The target is a YD repeat-containing protein from Burkholderiales, possibly a single domain of it.

Target sequence: METTLGVVGDNRLRFYQDLHFEYDVHGNVTKRTRGNQKAGTQEVLDLTWNADHQLIESNTTRHGVTQATRYAYDPLGRRVSKSDAFGSTHYLWDGDLMMHSQRGTRQALYIYEPGSFVPLATIQGAGEEHSTYWYQCNQIGAPLDHRRTGPRGLGRTTAYS

Starting binder: NKAERRRRLAIIASFEHNISILRFPSGLLKQLIAKEEDPRRREILRYSKARVDRLRRKIEALLEAVKRAL

Co-folded model of the target and the binder:
Amino acid sequence: METTLGVVGDNRLRFYQDLHFEYDVHGNVTKRTRGNQKAGTQEVLDLTWNADHQLIESNTTRHGVTQATRYAYDPLGRRVSKSDAFGSTHYLWDGDLMMHSQRGTRQALYIYEPGSFVPLATIQGAGEEHSTYWYQCNQIGAPLDHRRTGPRGLGRTTAYS
Amino acid sequence: NKAERRRRLAIIASFEHNISILRFPSGLLKQLIAKEEDPRRREILRYSKARVDRLRRKIEALLEAVKRAL
Repeated sequence: METTLGVVGDNRLRFYQDLHFEYDVHGNVTKRTRGNQKAGTQEVLDLTWNADHQLIESNTTRHGVTQATRYAYDPLGRRVSKSDAFGSTHYLWDGDLMMHSQRGTRQALYIYEPGSFVPLATIQGAGEEHSTYWYQCNQIGAPLDHRRTGPRGLGRTTAYS
Repeated sequence: NKAERRRRLAIIASFEHNISILRFPSGLLKQLIAKEEDPRRREILRYSKARVDRLRRKIEALLEAVKRAL
């Protein structure tokens, strides 16, 4: 039996090493605690979910300081913004493909293989300055991703065990 | 009512903003297509520009429909 892994009768992970998890009645993670409070390294993550089981707020508390991030969604459940104390990131979607993101003057455009979710390039910049980054592939054509991918998992932040 | 009208006007403003935002990547892609020497990459860029332009046109159609219902 692995002593660092705790699974209770509802197949939810309750703890793993220095991580501890709490859940609401729907199975969404509402709190994750990491580290040792006595040593002053504890990090507490508090998560708030809406009635559609979408994450709408996260609060990270570390050394007594809490940083809040808030999320907004369109009627199709796709995340359209992410806001913190320093600003907001906005996302534009075409179907299930995230096409464009913007934070302040910085923008990113995401280029995909026709008819697929496979990313091929990103174009990033601010104002007149921009750079195009083509993803490299290995010998068998599989992409080697050197850059961030699109915001994978937007609207799919429900924790299941 | 007054809250519903404010919400509808906010939706209109959001659509107008997104339409304007999509013109920048369309223009940038036009420039990149003109400079791209690799035929495969050029075709991918053309496809991507067509996708951006189609999304803008979809939002323009939705905007017109919302304005007519107002």

All structures and binding effects here are model predictions, not experimental findings.

Going by prediction, is the binder variant F24Q+L29V worth pursuing over the starting design, our first incumbent?

Result: No, it is predicted to bind worse. On the binder's first helix, Q24 trades phenylalanine's packing against target Q107 for hydrogen bonds to that residue and the G127 backbone. The shorter V29 only grazes target L109, where leucine fitted snugly, although binder V52 now reaches it. The new polar bonds may not repay the lost nonpolar contact.

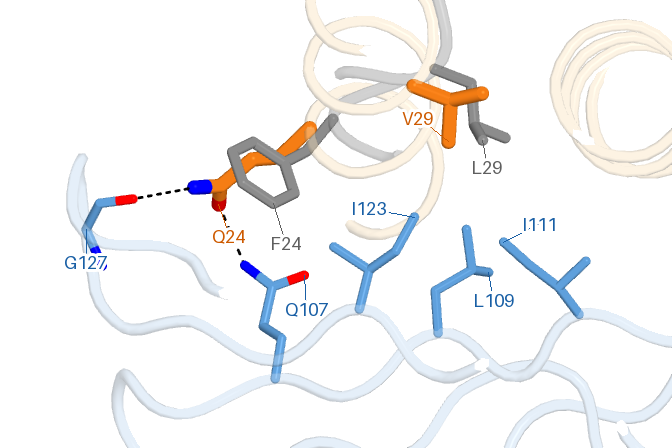
F24Q+L29V near target Q107, L109 and G127, with old side chains gray, new ones orange and target residues blue. Here and below, any dashes link polar atoms that lie close in one sampled model; the discussion ignores those that don't recur across predictions.

Does N18Y+L45V retain, exceed or fall short of the incumbent's predicted binding?

Result: It falls far short, and the model cannot place it reliably. In the incumbent, N18 of the first helix meets target L92, and L45 of the second meets target W134. Tyrosine may crowd one site or valine underfill the other, but no dependable structure is available to decide.

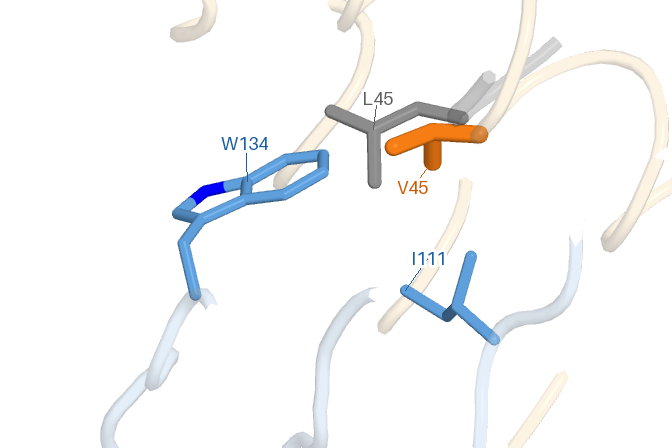
L45V beside target I111 and W134.

Relative to the incumbent, is L32I+Y47L predicted to be a tighter or a looser binder?

Result: Neither, so the incumbent stays. Isoleucine, an isomer of leucine, keeps position 32 against target I123 and H130. On the second helix, L47 only brushes target P114, where the tyrosine ring rested, suggesting that this ring contact is dispensable.

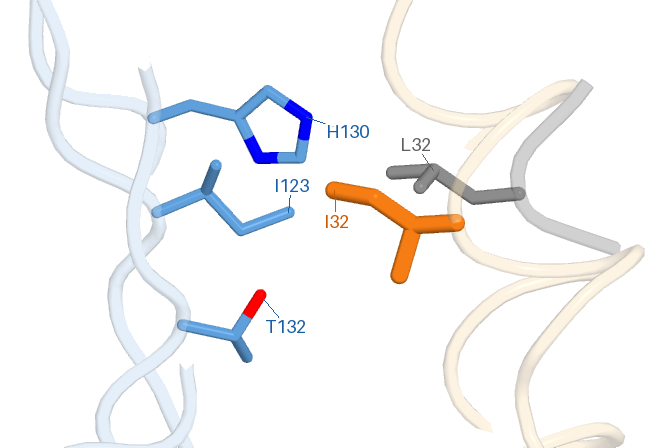
L32I beside target I123, H130 and T132.

Can N18H+P25L be regarded as beneficial for modelled engagement of the target?

Result: Yes, and it becomes the incumbent. H18 keeps the contact with target L92 and adds a hydrogen bond to target Y160. L25 touches target L109, as proline did, and also reaches H100. Leucine offers more nonpolar surface and restores a backbone hydrogen-bond donor that proline lacks, which may steady the first helix. Either replacement could account for the gain.

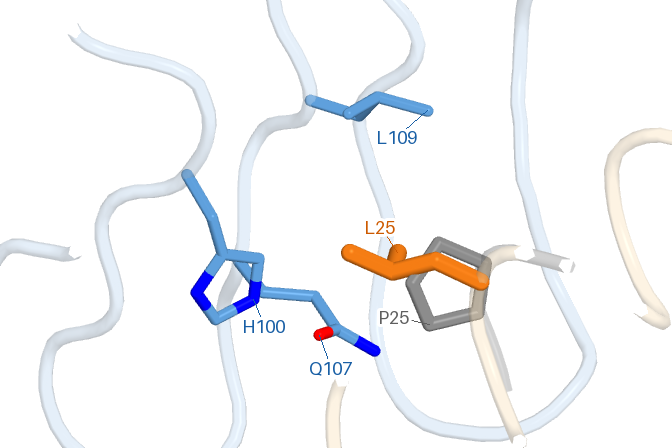
P25L beside target H100, Q107 and L109.

Is the I44L+Y47T version expected to be a better binder than the incumbent?

Result: No, it is predicted to be much poorer and is dropped. L44 still meets target L120 and W134 and adds E113, while T47 still touches target P114, but the binder sits differently. Altered branching at 44, or threonine's weak preference for helices, may disturb how the second helix lies.

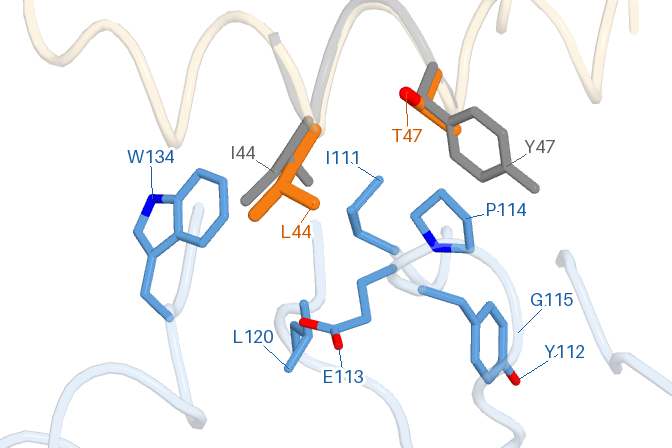
I44L+Y47T near target E113, P114, L120 and W134.

Do the predictions make L22Y+F24M worth pursuing?

Result: No, modelled binding is far worse, and the incumbent stands. Y22 and M24 keep their predecessors' target partners, L92 and Q107, but binder I21 moves from target H100 to L92. A bulky tyrosine may unsettle this stretch of the first helix, though methionine could also contribute.

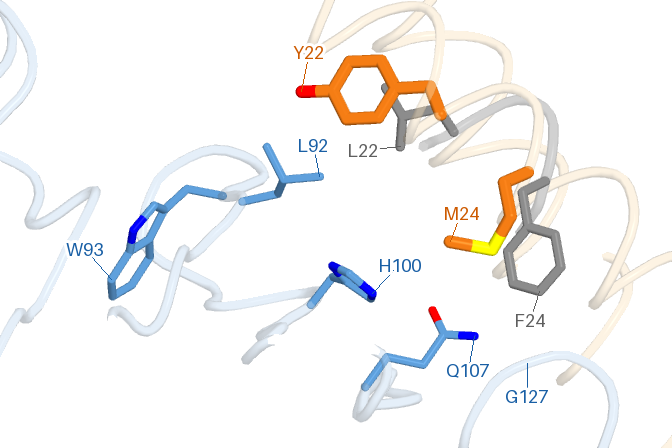
L22Y+F24M near target L92, H100 and Q107.

Does the computed binding of Q31R+L45F match, exceed or trail the incumbent's?

Result: It exceeds it, and both replacements are carried forward. Where L45 met only target W134, F45 spans I111, T132 and W134. A broad aromatic ring suits this largely nonpolar strand surface and is the likelier cause, since position 31 makes no lasting contact before or after. Still, the two are not tested apart.

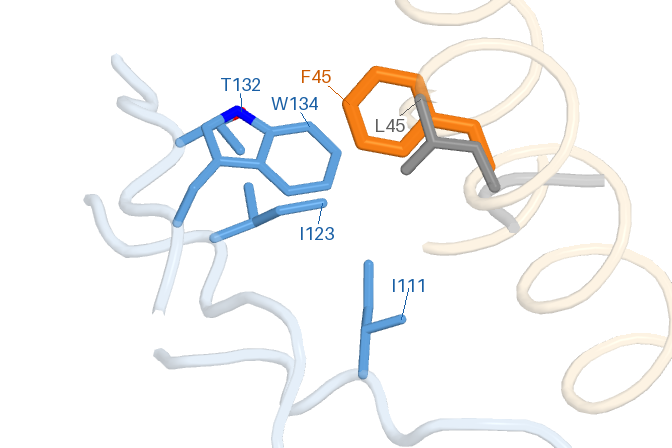
L45F beside target I111, T132 and W134.

Is Y47A+R51L expected to bind more tightly or more loosely than the incumbent?

Result: Much more loosely in the prediction, with no trustworthy placement, so it is set aside. Alanine removes the ring that lay against target P114, and leucine cannot form the salt bridge that R51 made with target D94. Since Y47L was tolerated, the lost charge is the stronger suspect, although alanine is much smaller than leucine.

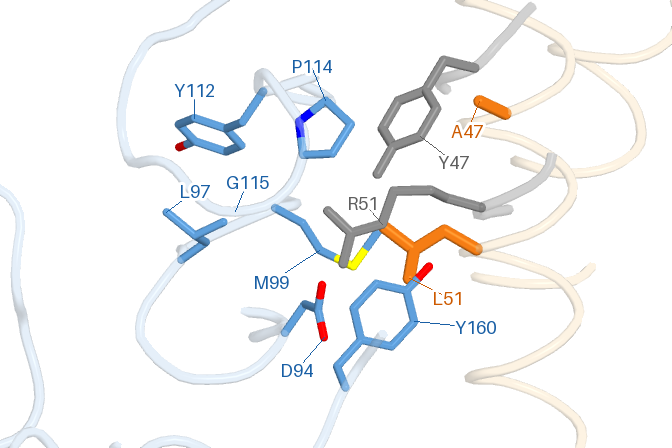
Y47A+R51L near target D94, M99 and P114.

Does F15S+R46K count as beneficial for predicted binding?

Result: Yes, and it takes over as incumbent. Neither position, 15 on the first helix or 46 on the second, holds a persistent target contact before or after. Elsewhere, binder R31 gains a salt bridge to target E128 and binder L55 reaches target L92. Any benefit appears indirect, and the contacts do not show how it arises.

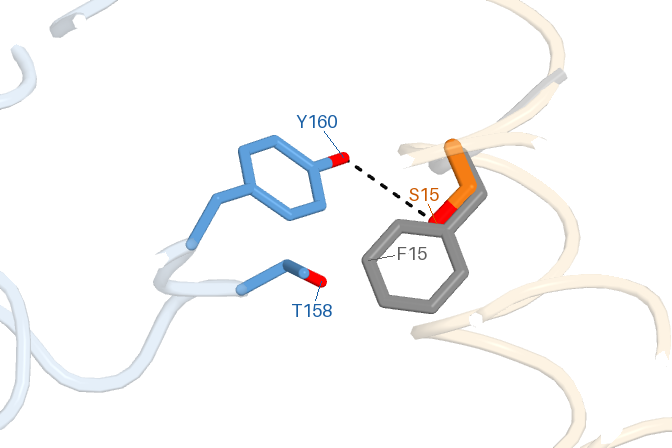
F15S with target T158 and Y160.

Would R8I+K58R be a better binder than the incumbent, according to the model?

Result: No, their predicted binding is on par, and the incumbent remains. Both positions lack stable target contacts with either side chain, which may be why removing a charge at 8 and exchanging basic residues at 58 matter little.

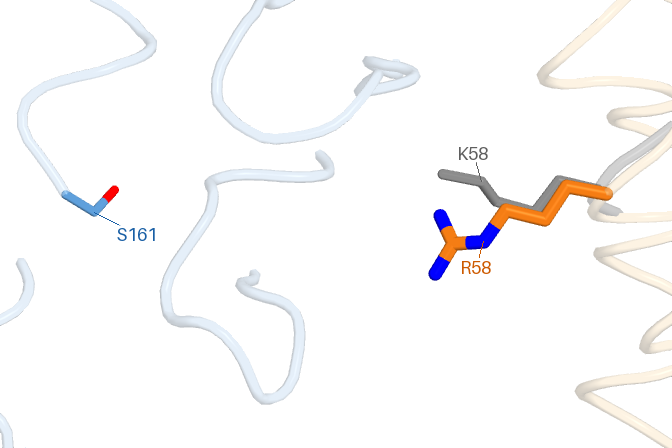
K58R with target S161.

Is L32I+K58R worth pursuing for predicted binding?

Result: Not for binding, which is essentially unchanged in the model. I32 stays against target I123. Previously unengaged, position 58 now forms a salt bridge with target D94, and binder V52 meets target M99. However, the binder's R31 loses target E128 and its F45 loses target I111, so gains and losses may cancel.

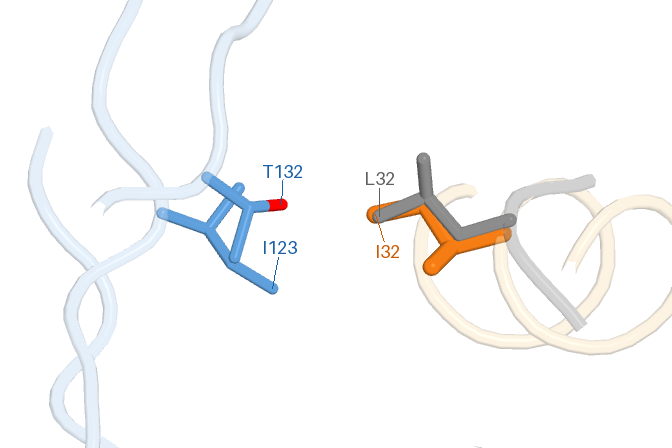
L32I beside target I123 and T132.

Does R6Q+L32I retain, exceed or fall short of the incumbent's modelled binding?

Result: It retains it, without displacing the incumbent. Position 6 engages the target as neither arginine nor glutamine. I32 adds target H130 to its I123 contact and binder V52 reaches target M99, while binder F45 and L55 let go of target I111 and L92, respectively. The nonpolar contacts seem merely redistributed.

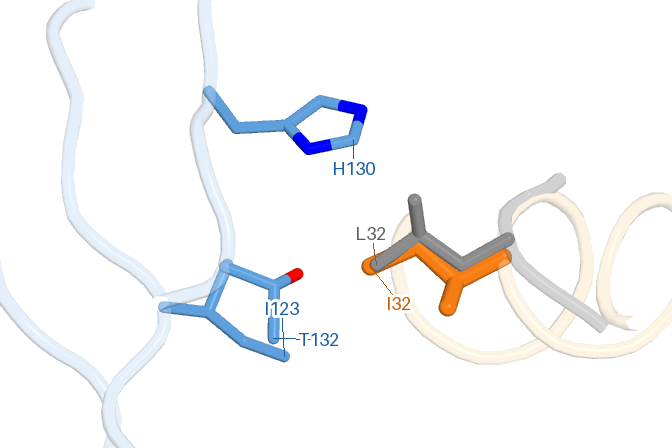
L32I with target I123, H130 and T132.

In the model, is L32I+S48A tighter or looser than the incumbent?

Result: Neither; predicted affinity is similar, and the pair is not kept. I32 again touches target H130 as well as I123. On the second helix, A48 sits against target I111 just as serine did, suggesting that small size matters more there than the hydroxyl.

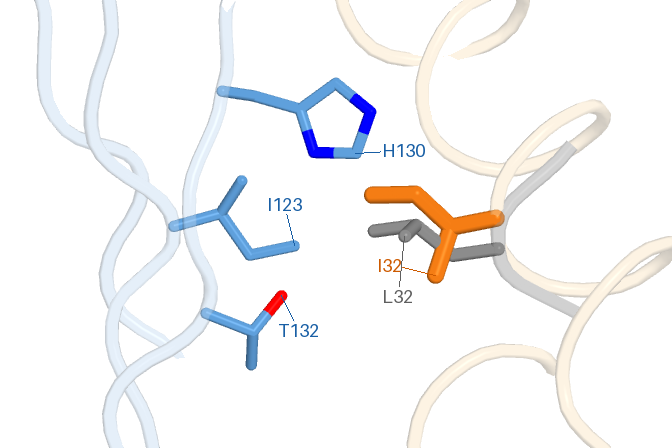
L32I near target I123, H130 and T132.

Can R41K+Y47L be considered helpful for computed engagement of the target?

Result: No, it is inconsequential, and the incumbent holds. Lysine, like arginine, has a long hydrocarbon stem and keeps position 41 against target W134. L47 once more only skims target P114, where tyrosine made fuller contact, with no evident cost.

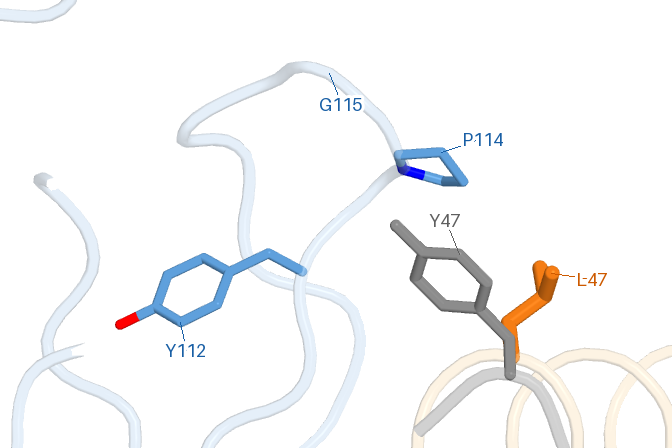
Y47L beside target Y112, P114 and G115.

Is the H18L+S48D version predicted to bind better than the incumbent?

Result: No, it is expected to bind far more poorly, has no dependable docking position and is discarded. H18 lay against target L92, and S48 against target I111. Aspartate would press a charge against a hydrophobic side chain, a plausible penalty, but losing the histidine may also matter.

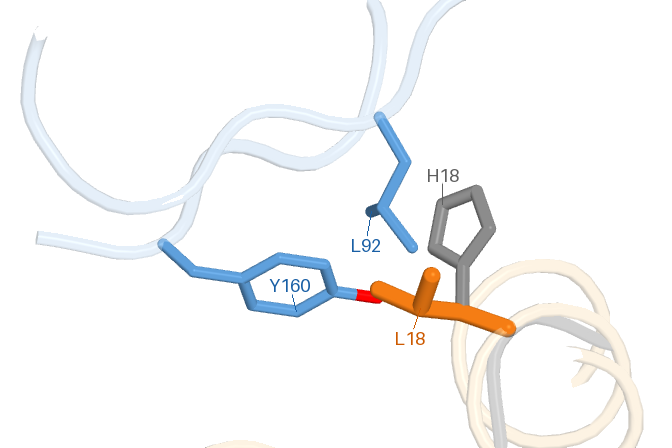
H18L overlaid on the incumbent's pose, with target L92 and Y160.

On predicted binding, is F24G+F45Y worth taking further?

Result: No, it is about level with the incumbent, which stays. Glycine gives up the ring contacts with target Q107 and H130, and binder R31 loses its bridge to target E128. Y45 keeps target T132 and W134, exchanges I111 for I123, and hydrogen-bonds to T132. Either F24 contributes little or the tyrosine compensates.

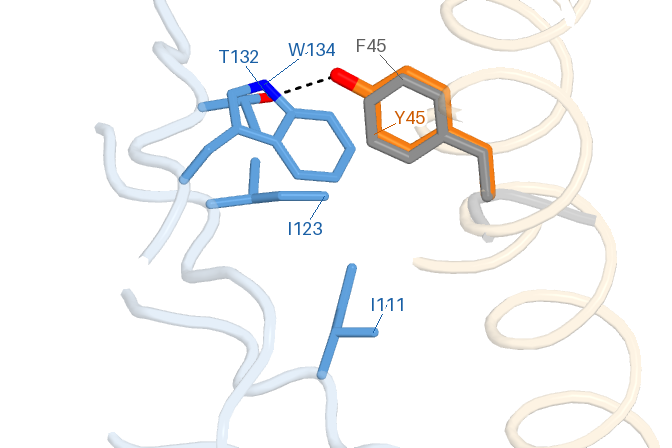
F45Y beside target I111, I123, T132 and W134.

Does I44V+L62M equal, exceed or fall below the incumbent in predicted binding?

Result: It roughly equals it and is not adopted. Valine preserves isoleucine's branching next to the backbone and its contacts with target L120 and W134. It also picks up target I111, which binder F45 loses. M62 reaches target Y160, where leucine had no regular partner, without a net benefit.

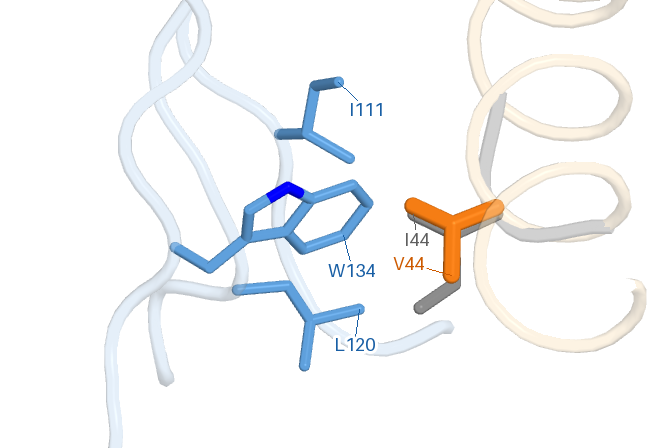
I44V beside target I111, L120 and W134.

Compared with the incumbent, should L22Y+L28Q bind more tightly or more loosely in the model?

Result: Far more loosely, so this prediction leaves the incumbent in place. Y22 still meets target L92 and the more polar Q28 still meets target H130, but binder R31 loses target E128 and binder L55 loses target L92. Both designs containing L22Y fare badly, which casts suspicion on its bulk without isolating it.

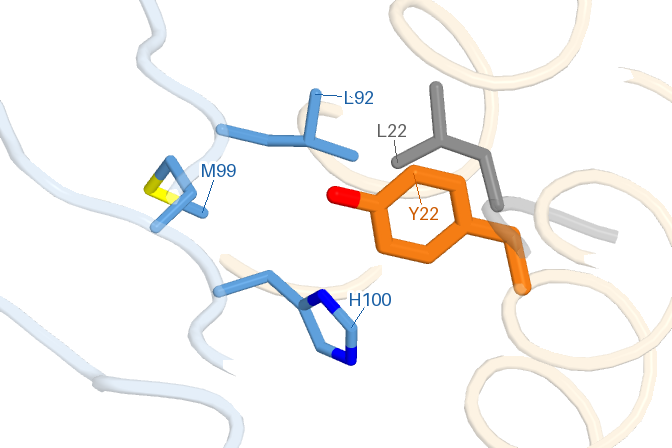
L22Y beside target L92, M99 and H100.

Is L22A+F45M beneficial for predicted engagement of the target?

Result: No, it is detrimental and is not kept. Alanine no longer reaches target L92, and M45 holds only target W134, giving up I111 and T132. The binder settles differently, with its R31 leaving target E128 and its L55 leaving target M99. Reduced nonpolar coverage on both helices is a plausible cause.

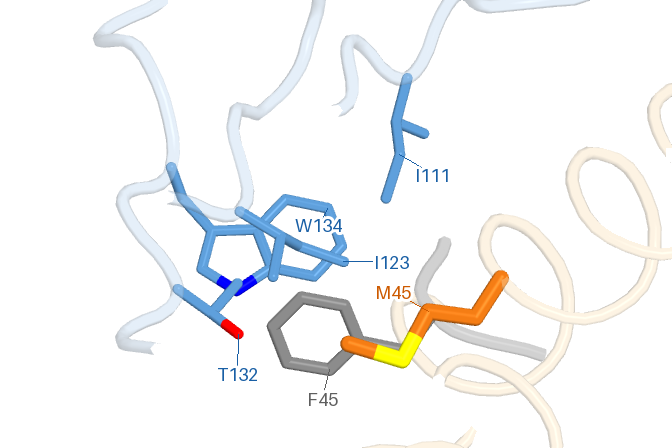
F45M beside target I111, T132 and W134.

The best design overall carries F15S+N18H+P25L+Q31R+L45F+R46K. It is predicted to bind far better than the starting design, with a confidently modelled interface.

Final binder: NKAERRRRLAIIASSEHHISILRFLSGLLKRLIAKEEDPRRREIFKYSKARVDRLRRKIEALLEAVKRAL

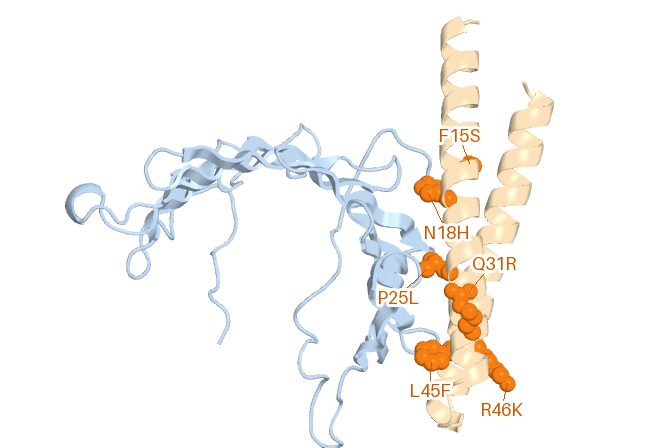
The final complex, with the target pale blue, the binder pale orange and side chains that differ from the start as orange spheres.

The predictions favor two helices covering the target's strands with mostly nonpolar side chains, though replacements were tested in pairs and individual preferences remain inferences. On the first helix, they favor histidine at 18 and leucine at 22 against target L92, leucine at 25 across target H100 and L109, and leucine at 29 on L109. Binder I21 and L28 cover target H100 and H130, respectively, while either leucine or isoleucine at 32 suits target I123.

On the second helix, they favor an aromatic ring at 45 over target T132 and W134, isoleucine or valine at 44 against target L120 and W134, and a long basic residue at 41 along W134. Position 48 suits serine or alanine beside target I111, and binder L55 covers target L92 and M99. Arginine at 51 pairs with target D94, while the bridge from binder R31 to target E128 seems more dispensable.

The predictions argue against tyrosine at 18 or 22, aspartate at 48, removing the charge at 51, and shortening the nonpolar side chains at 22, 29 or 45. Position 47 tolerates leucine, but threonine and alanine there appear only in much poorer designs. An added hydrogen bond or salt bridge is no guarantee of better predicted binding when contacts are lost elsewhere.